Substitutions in a nanobody against a Streptomyces subtilisin inhibitor domain

Target, a subtilisin inhibitor domain-containing protein from Streptomyces: MLRLAAFAVTSALAAAAAGPLPPLSRLGELLETPDRLTIAMSATGNPRLDREYRLECDPVGGDHPWKVESCARLDQLTKERKDPFAPVSDRQACSLQHGGPATARITGTWDGRKVDATFRRTNGCEINRWDELEPLLPPGRS

Starting nanobody, numbered sequentially along the chain: QVQLVESGGGLVQAGGSLRLSCAASGSISSFYSMGWYRQAPGKQRELVAAIISSGIIIYADSVKGRFTLSRDNAKNTVYLQMNSLKPEDTAVYYCNVRDEEEYWGQGTQVTVSS

All structures and effects on binding described here were computed, and none has been tested by experiment.

Step 1. We began with S54P in the binder's CDR2, where the serine hydrogen-bonded to Glu134 in a target loop. Predicted binding was essentially unchanged, so the starting design remained the incumbent. Proline made no lasting contact, while binder Ile52 gained one with target Glu69. The serine's bond seemed dispensable here.

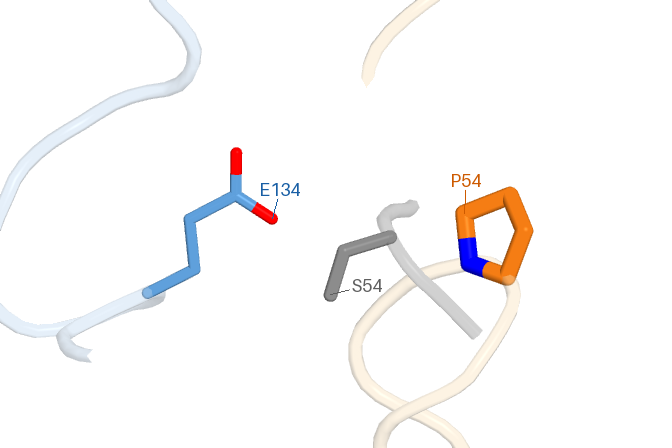
S54P near target Glu134, with the old side chain gray, the new one orange and target residues blue. Dashes in these pictures mark polar contacts in a single prediction; the text follows the consensus of the predictions, so the two can differ.

Step 2. I56S changed a CDR2 isoleucine that rested against Arg73 on a target helix. The variant underperformed badly in silico, and no reliable pose emerged. Arginine has a long hydrocarbon stem, which a small polar serine probably could not cover.

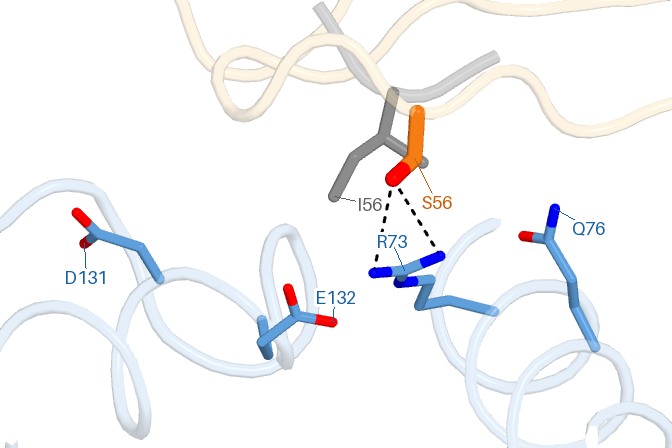
I56S with target Arg73, Gln76, Asp131 and Glu132.

Step 3. Further along CDR2, I58K replaced an isoleucine lying against target Ala72 and Arg73. Predicted binding was sharply reduced, and the model could not place the binder with confidence. Lysine may have been too long, and its positive charge unwelcome beside the arginine.

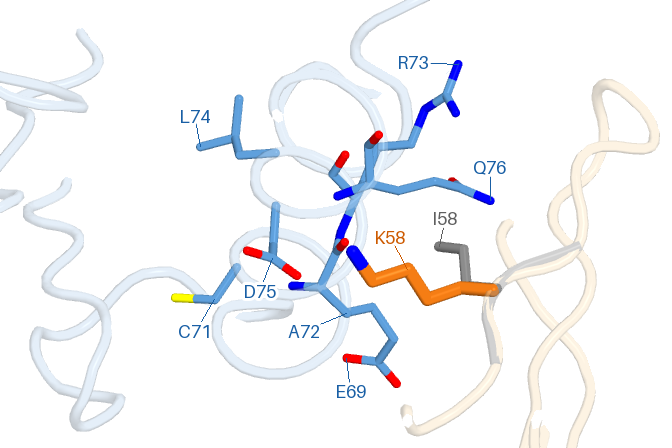
I58K laid onto the earlier pose, near target Ala72 and Arg73.

Step 4. R98D took us to CDR3, where the arginine hydrogen-bonded to the backbone of target Pro65, leaned on Trp66 and formed a salt bridge with Glu69. The modelled interaction got much weaker, with no dependable pose. Aspartate presumably lacked the reach for these contacts and could repel Glu69.

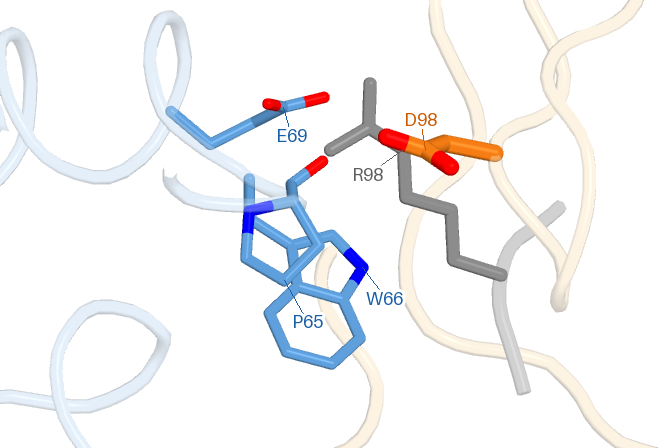
R98D with target Pro65, Trp66 and Glu69.

Step 5. I57R altered a CDR2 residue whose backbone hydrogen-bonded to target Gln76. Predicted binding stayed about level, and we kept the incumbent. The bond survived, and binder Ser30 gained one to target Arg141. A contact made through the backbone apparently left room for quite different side chains.

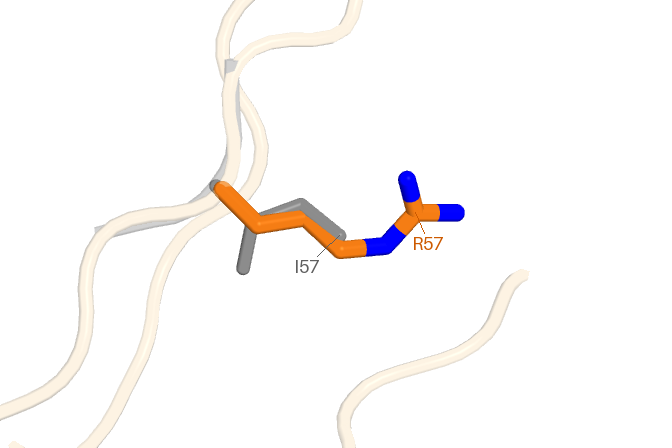
I57R, with no target residue close enough to be drawn.

Step 6. I58Y put an aromatic ring in place of the isoleucine touching target Ala72 and Arg73. It underperformed by a wide margin in silico, and its placement was uncertain. Tyrosine was probably too bulky to fit against the helix.

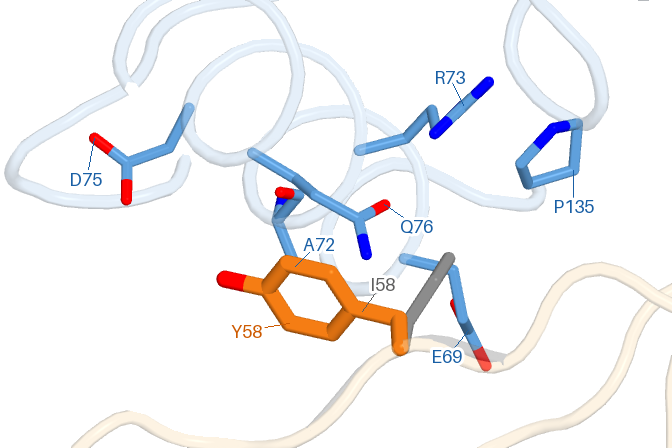
I58Y laid onto the earlier pose, near target Ala72, Arg73 and Gln76.

Step 7. Next came Y32T+N96R. Tyr32 in CDR1 touched target Trp66 and Pro139, while Asn96 in CDR3 only grazed Glu69. Predicted binding was about the same, and neither substitution was kept. Thr32 retained only the Trp66 contact, and Arg96 formed a salt bridge with Glu69 as binder Arg98 lost its own. One bridge may simply have replaced another, though the two substitutions' effects could not be separated.

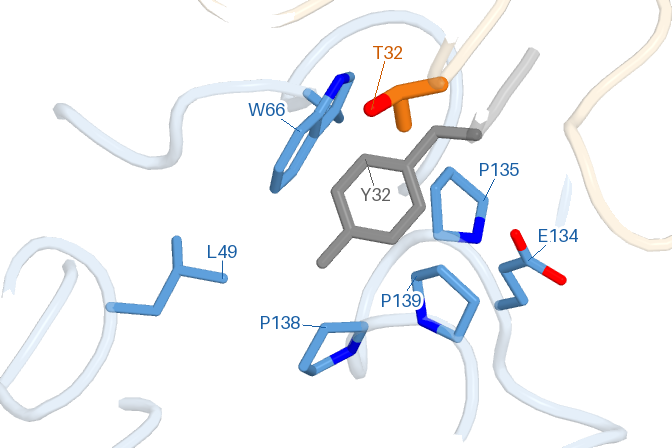
Y32T with target Trp66, Pro135, Pro138 and Pro139.

Step 8. E101D shortened a CDR3 glutamate that had no persistent contact with the target. The modelled interaction was effectively unchanged, and the incumbent stayed. Aspartate made no steady contact either, as might be expected for a peripheral position. Binder Arg98 lost its hydrogen bond to target Pro65, without evident cost.

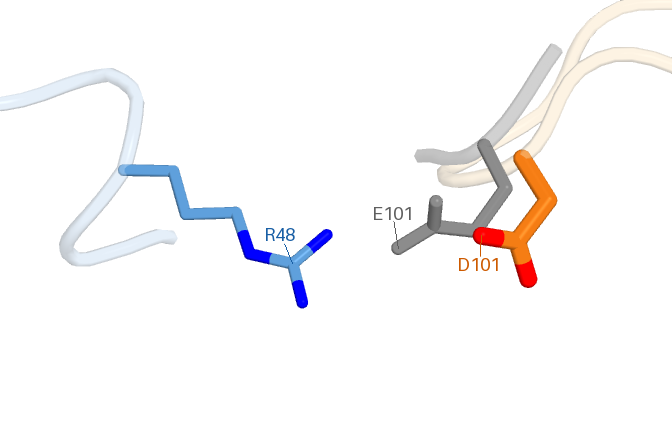
E101D with target Arg48.

Step 9. R98V exchanged the arginine contacting target Pro65, Trp66 and Glu69 for a small hydrophobic residue. Predicted binding fell steeply, and no convincing pose was found. Since valine is neutral, repulsion alone seemed insufficient to explain the aspartate result; arginine itself likely supplied something needed.

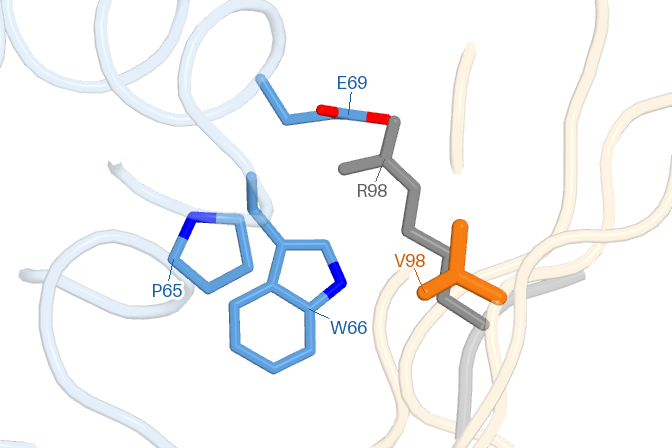
R98V with target Pro65, Trp66 and Glu69.

Step 10. Y32E placed an acid where the tyrosine met target Trp66 and Pro139. The modelled interaction got weaker, and the pose was unreliable. Threonine had been tolerated, albeit alongside N96R, so the trouble was more plausibly a charge on this nonpolar patch than the missing ring.

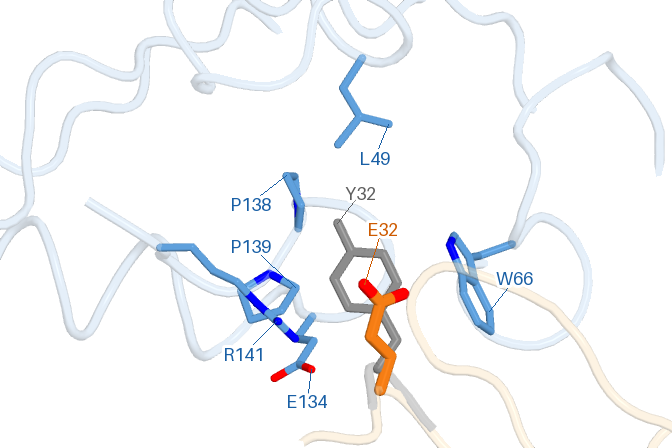
Y32E with target Trp66, Glu134, Pro138 and Pro139.

Step 11. S54Y enlarged the serine that hydrogen-bonded to target Glu134. This variant underperformed in silico and gave no trustworthy pose. Proline had given up the same bond harmlessly, which pointed to tyrosine's size as the likelier problem.

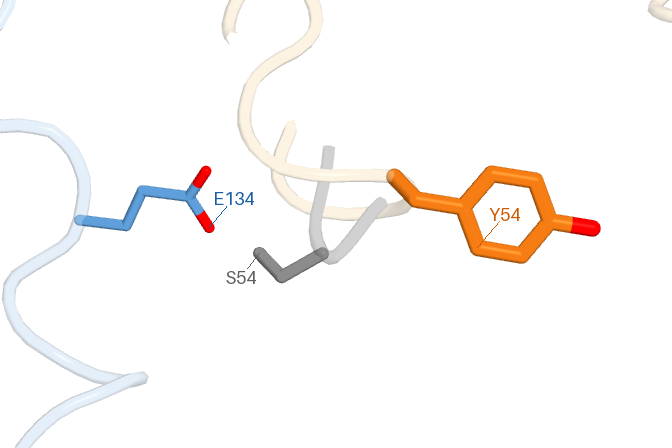
S54Y laid onto the earlier pose, near target Glu134.

Step 12. I58V removed one carbon from the side chain against target Ala72 and Arg73. Predicted binding was greatly improved, and this design became the incumbent. Valine kept both contacts. In CDR1, Phe31 gained contact with target Pro135 and Ser33 hydrogen-bonded to Trp66, while binder Ile52 lost contact with Glu134 and binder Arg98 its bond to Pro65. The smaller residue may have let the whole binder settle more closely, consistent with the lysine and tyrosine results.

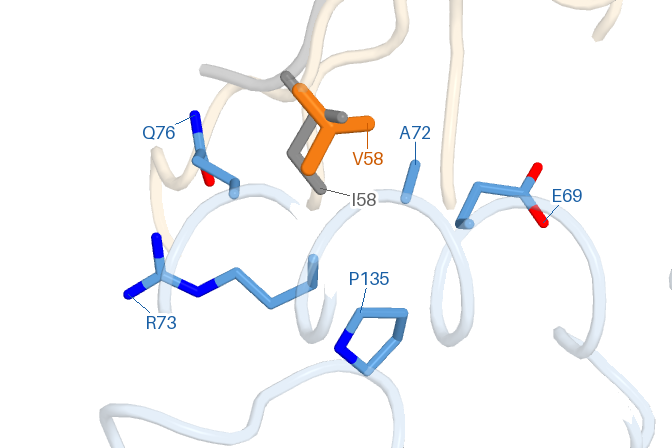
I58V with target Glu69, Ala72, Arg73 and Gln76.

Step 13. F31Y added a hydroxyl to the CDR1 ring nestled among target Trp66, Pro135, Pro138 and Pro139. It outperformed the incumbent in silico and was carried forward. Tyrosine kept those contacts, reached Leu49 and hydrogen-bonded to the Pro135 backbone. Elsewhere, binder Arg98 regained its bond to Pro65, and target Glu134 touched binder Ile52 in place of Ile56. The hydroxyl probably added a polar anchor while preserving the ring's fit among the prolines.

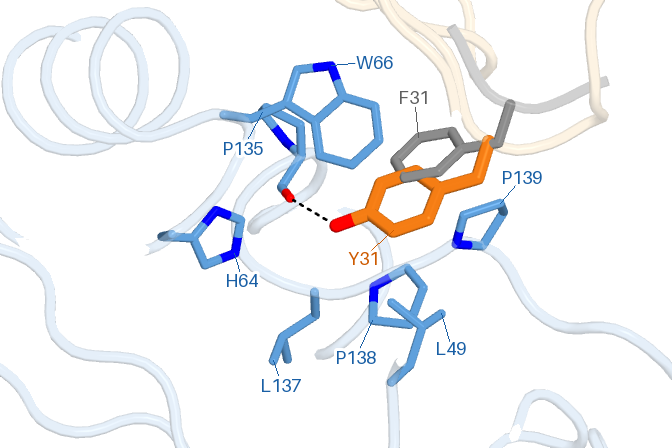
F31Y with target Leu49, Trp66, Pro135, Pro138 and Pro139.

Step 14. R98A truncated the arginine, which now touched target Pro65 and Trp66 and hydrogen-bonded to the Pro65 backbone. Predicted binding was strongly reduced. Alanine made only a backbone hydrogen bond to Trp66. Binder Tyr31 lost its bond to Pro135 and its contact with Leu49, and binder Ser33 switched from Trp66 to Glu69. The incumbent had no salt bridge from Arg98, so its reach to the target loop likely mattered in its own right.

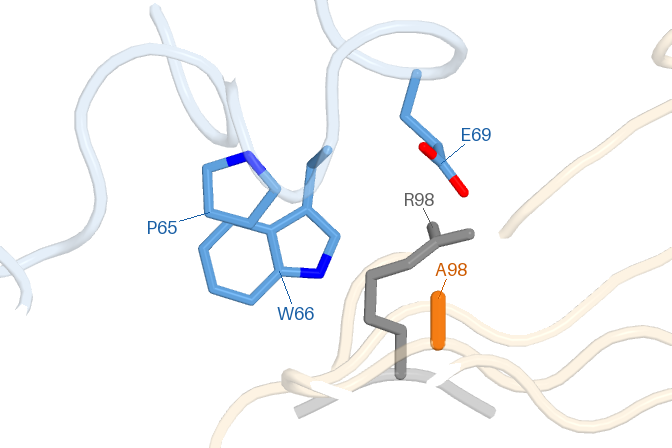
R98A with target Pro65, Trp66 and Glu69.

Step 15. I52W enlarged the CDR2 residue lying against target Glu69, Glu134 and Pro135. The modelled interaction became far weaker. Tryptophan kept those contacts and added Trp66, but binder Tyr31 lost its hold on Pro135 and binder Ser33 its bond to Trp66. The large double ring seemed to gain its contact by crowding out CDR1.

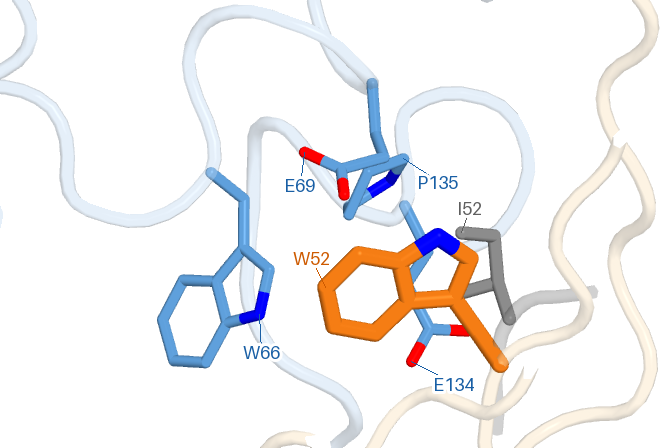
I52W with target Trp66, Glu69, Glu134 and Pro135.

Step 16. I52F+S53N changed that same isoleucine, touching target Glu69, Glu134 and Pro135, and the neighboring serine, which hydrogen-bonded to Glu134. Predicted binding improved, and the pair entered the incumbent. Phe52 retained all three contacts. Asn53 touched Pro139, and both it and binder Ser54 made backbone hydrogen bonds to Glu134. A single ring may have fitted where tryptophan could not, with the loop gripping Glu134 better, but neither substitution could be credited alone.

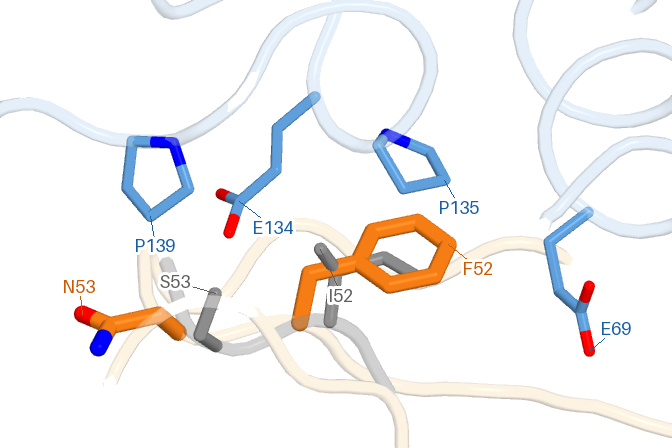
I52F+S53N with target Glu69, Glu134, Pro135 and Pro139.

Step 17. F52I+S54A restored the isoleucine where phenylalanine met target Glu69, Glu134 and Pro135, and removed the hydroxyl from a serine bonded to Glu134 through both side chain and backbone. The pair underperformed heavily in silico. Ile52 lacked the Glu69 contact, and Ala54 merely brushed Glu134. Binder Asn53 traded its backbone bond to Glu134 for a side-chain one, and binder Ile56 left target Glu132. The loop's grip probably loosened, though either substitution could have been responsible.

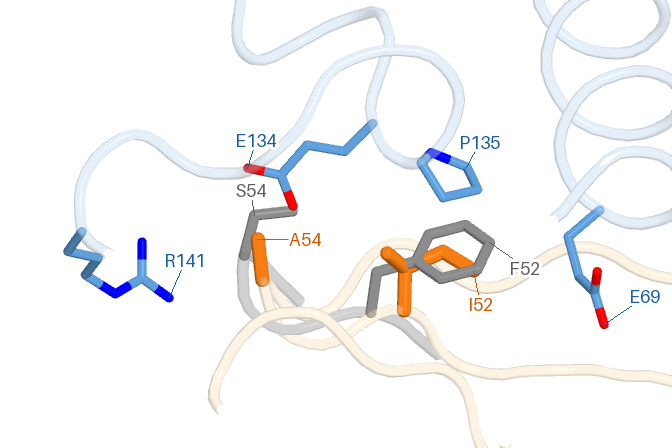
F52I+S54A with target Glu69, Glu134, Pro135 and Arg141.

Step 18. V58Y introduced tyrosine where valine sat against target Ala72 and Arg73. Predicted binding dropped markedly. The ring touched Ala72 and Gln76 but not Arg73. Binder Arg98 regained its salt bridge with Glu69 yet lost close contact with Pro65, and binder Tyr31 and Ser33 lost the Pro135 and Trp66 contacts gained with valine. Bulk here again appeared to shift the whole binder.

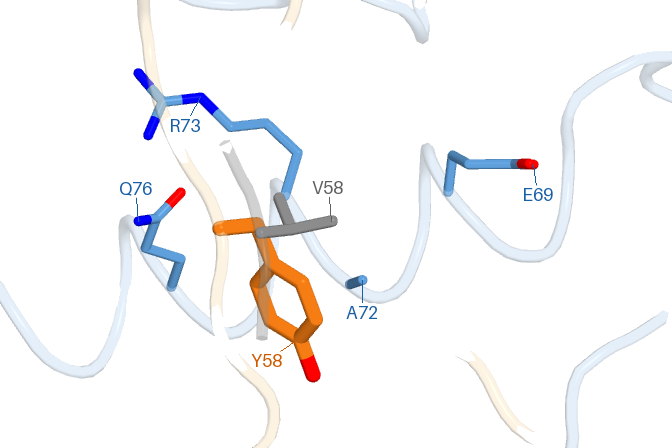
V58Y with target Glu69, Ala72, Arg73 and Gln76.

The best design overall came from step 16 and carried F31Y+I52F+S53N+I58V. It far outperformed the starting nanobody in silico, with a confidently modelled interface.

Final sequence: QVQLVESGGGLVQAGGSLRLSCAASGSISSYYSMGWYRQAPGKQRELVAAIFNSGIIVYADSVKGRFTLSRDNAKNTVYLQMNSLKPEDTAVYYCNVRDEEEYWGQGTQVTVSS

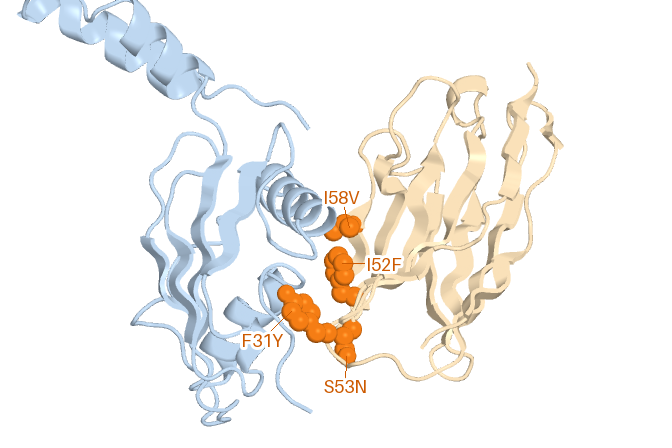
The final complex, with the target pale blue, the binder pale orange and side chains that differ from the start as orange spheres.

So what did this target want? Against its helix, the predictions favored compact hydrophobic side chains: binder Val58 on Ala72 and Arg73, with Ile56 covering Arg73. On its proline-rich loop they favored binder Tyr31, whose ring lay among the prolines and Trp66 while it hydrogen-bonded to Pro135. They favored a long arginine at binder position 98 to reach target Pro65 and Trp66, and the combination of Phe52, Asn53 and Ser54 around target Glu134.

Other binder contacts in the final model were never varied: Ser33 with target Trp66, Tyr37 with Val68 and Glu69, Leu47 with Val68, Asp61 with Lys79 (though near the like-charged Asp75), and Glu100 with Arg48. Binder positions 57 and 101 each tolerated the substitution tried.

The predictions argued against lysine or tyrosine at binder position 58, tryptophan at 52, tyrosine at 54, serine at 56, glutamate at 32 and short side chains at 98. Above all, they favored side chains sized so that CDR1, CDR2 and CDR3 could all meet the target at once.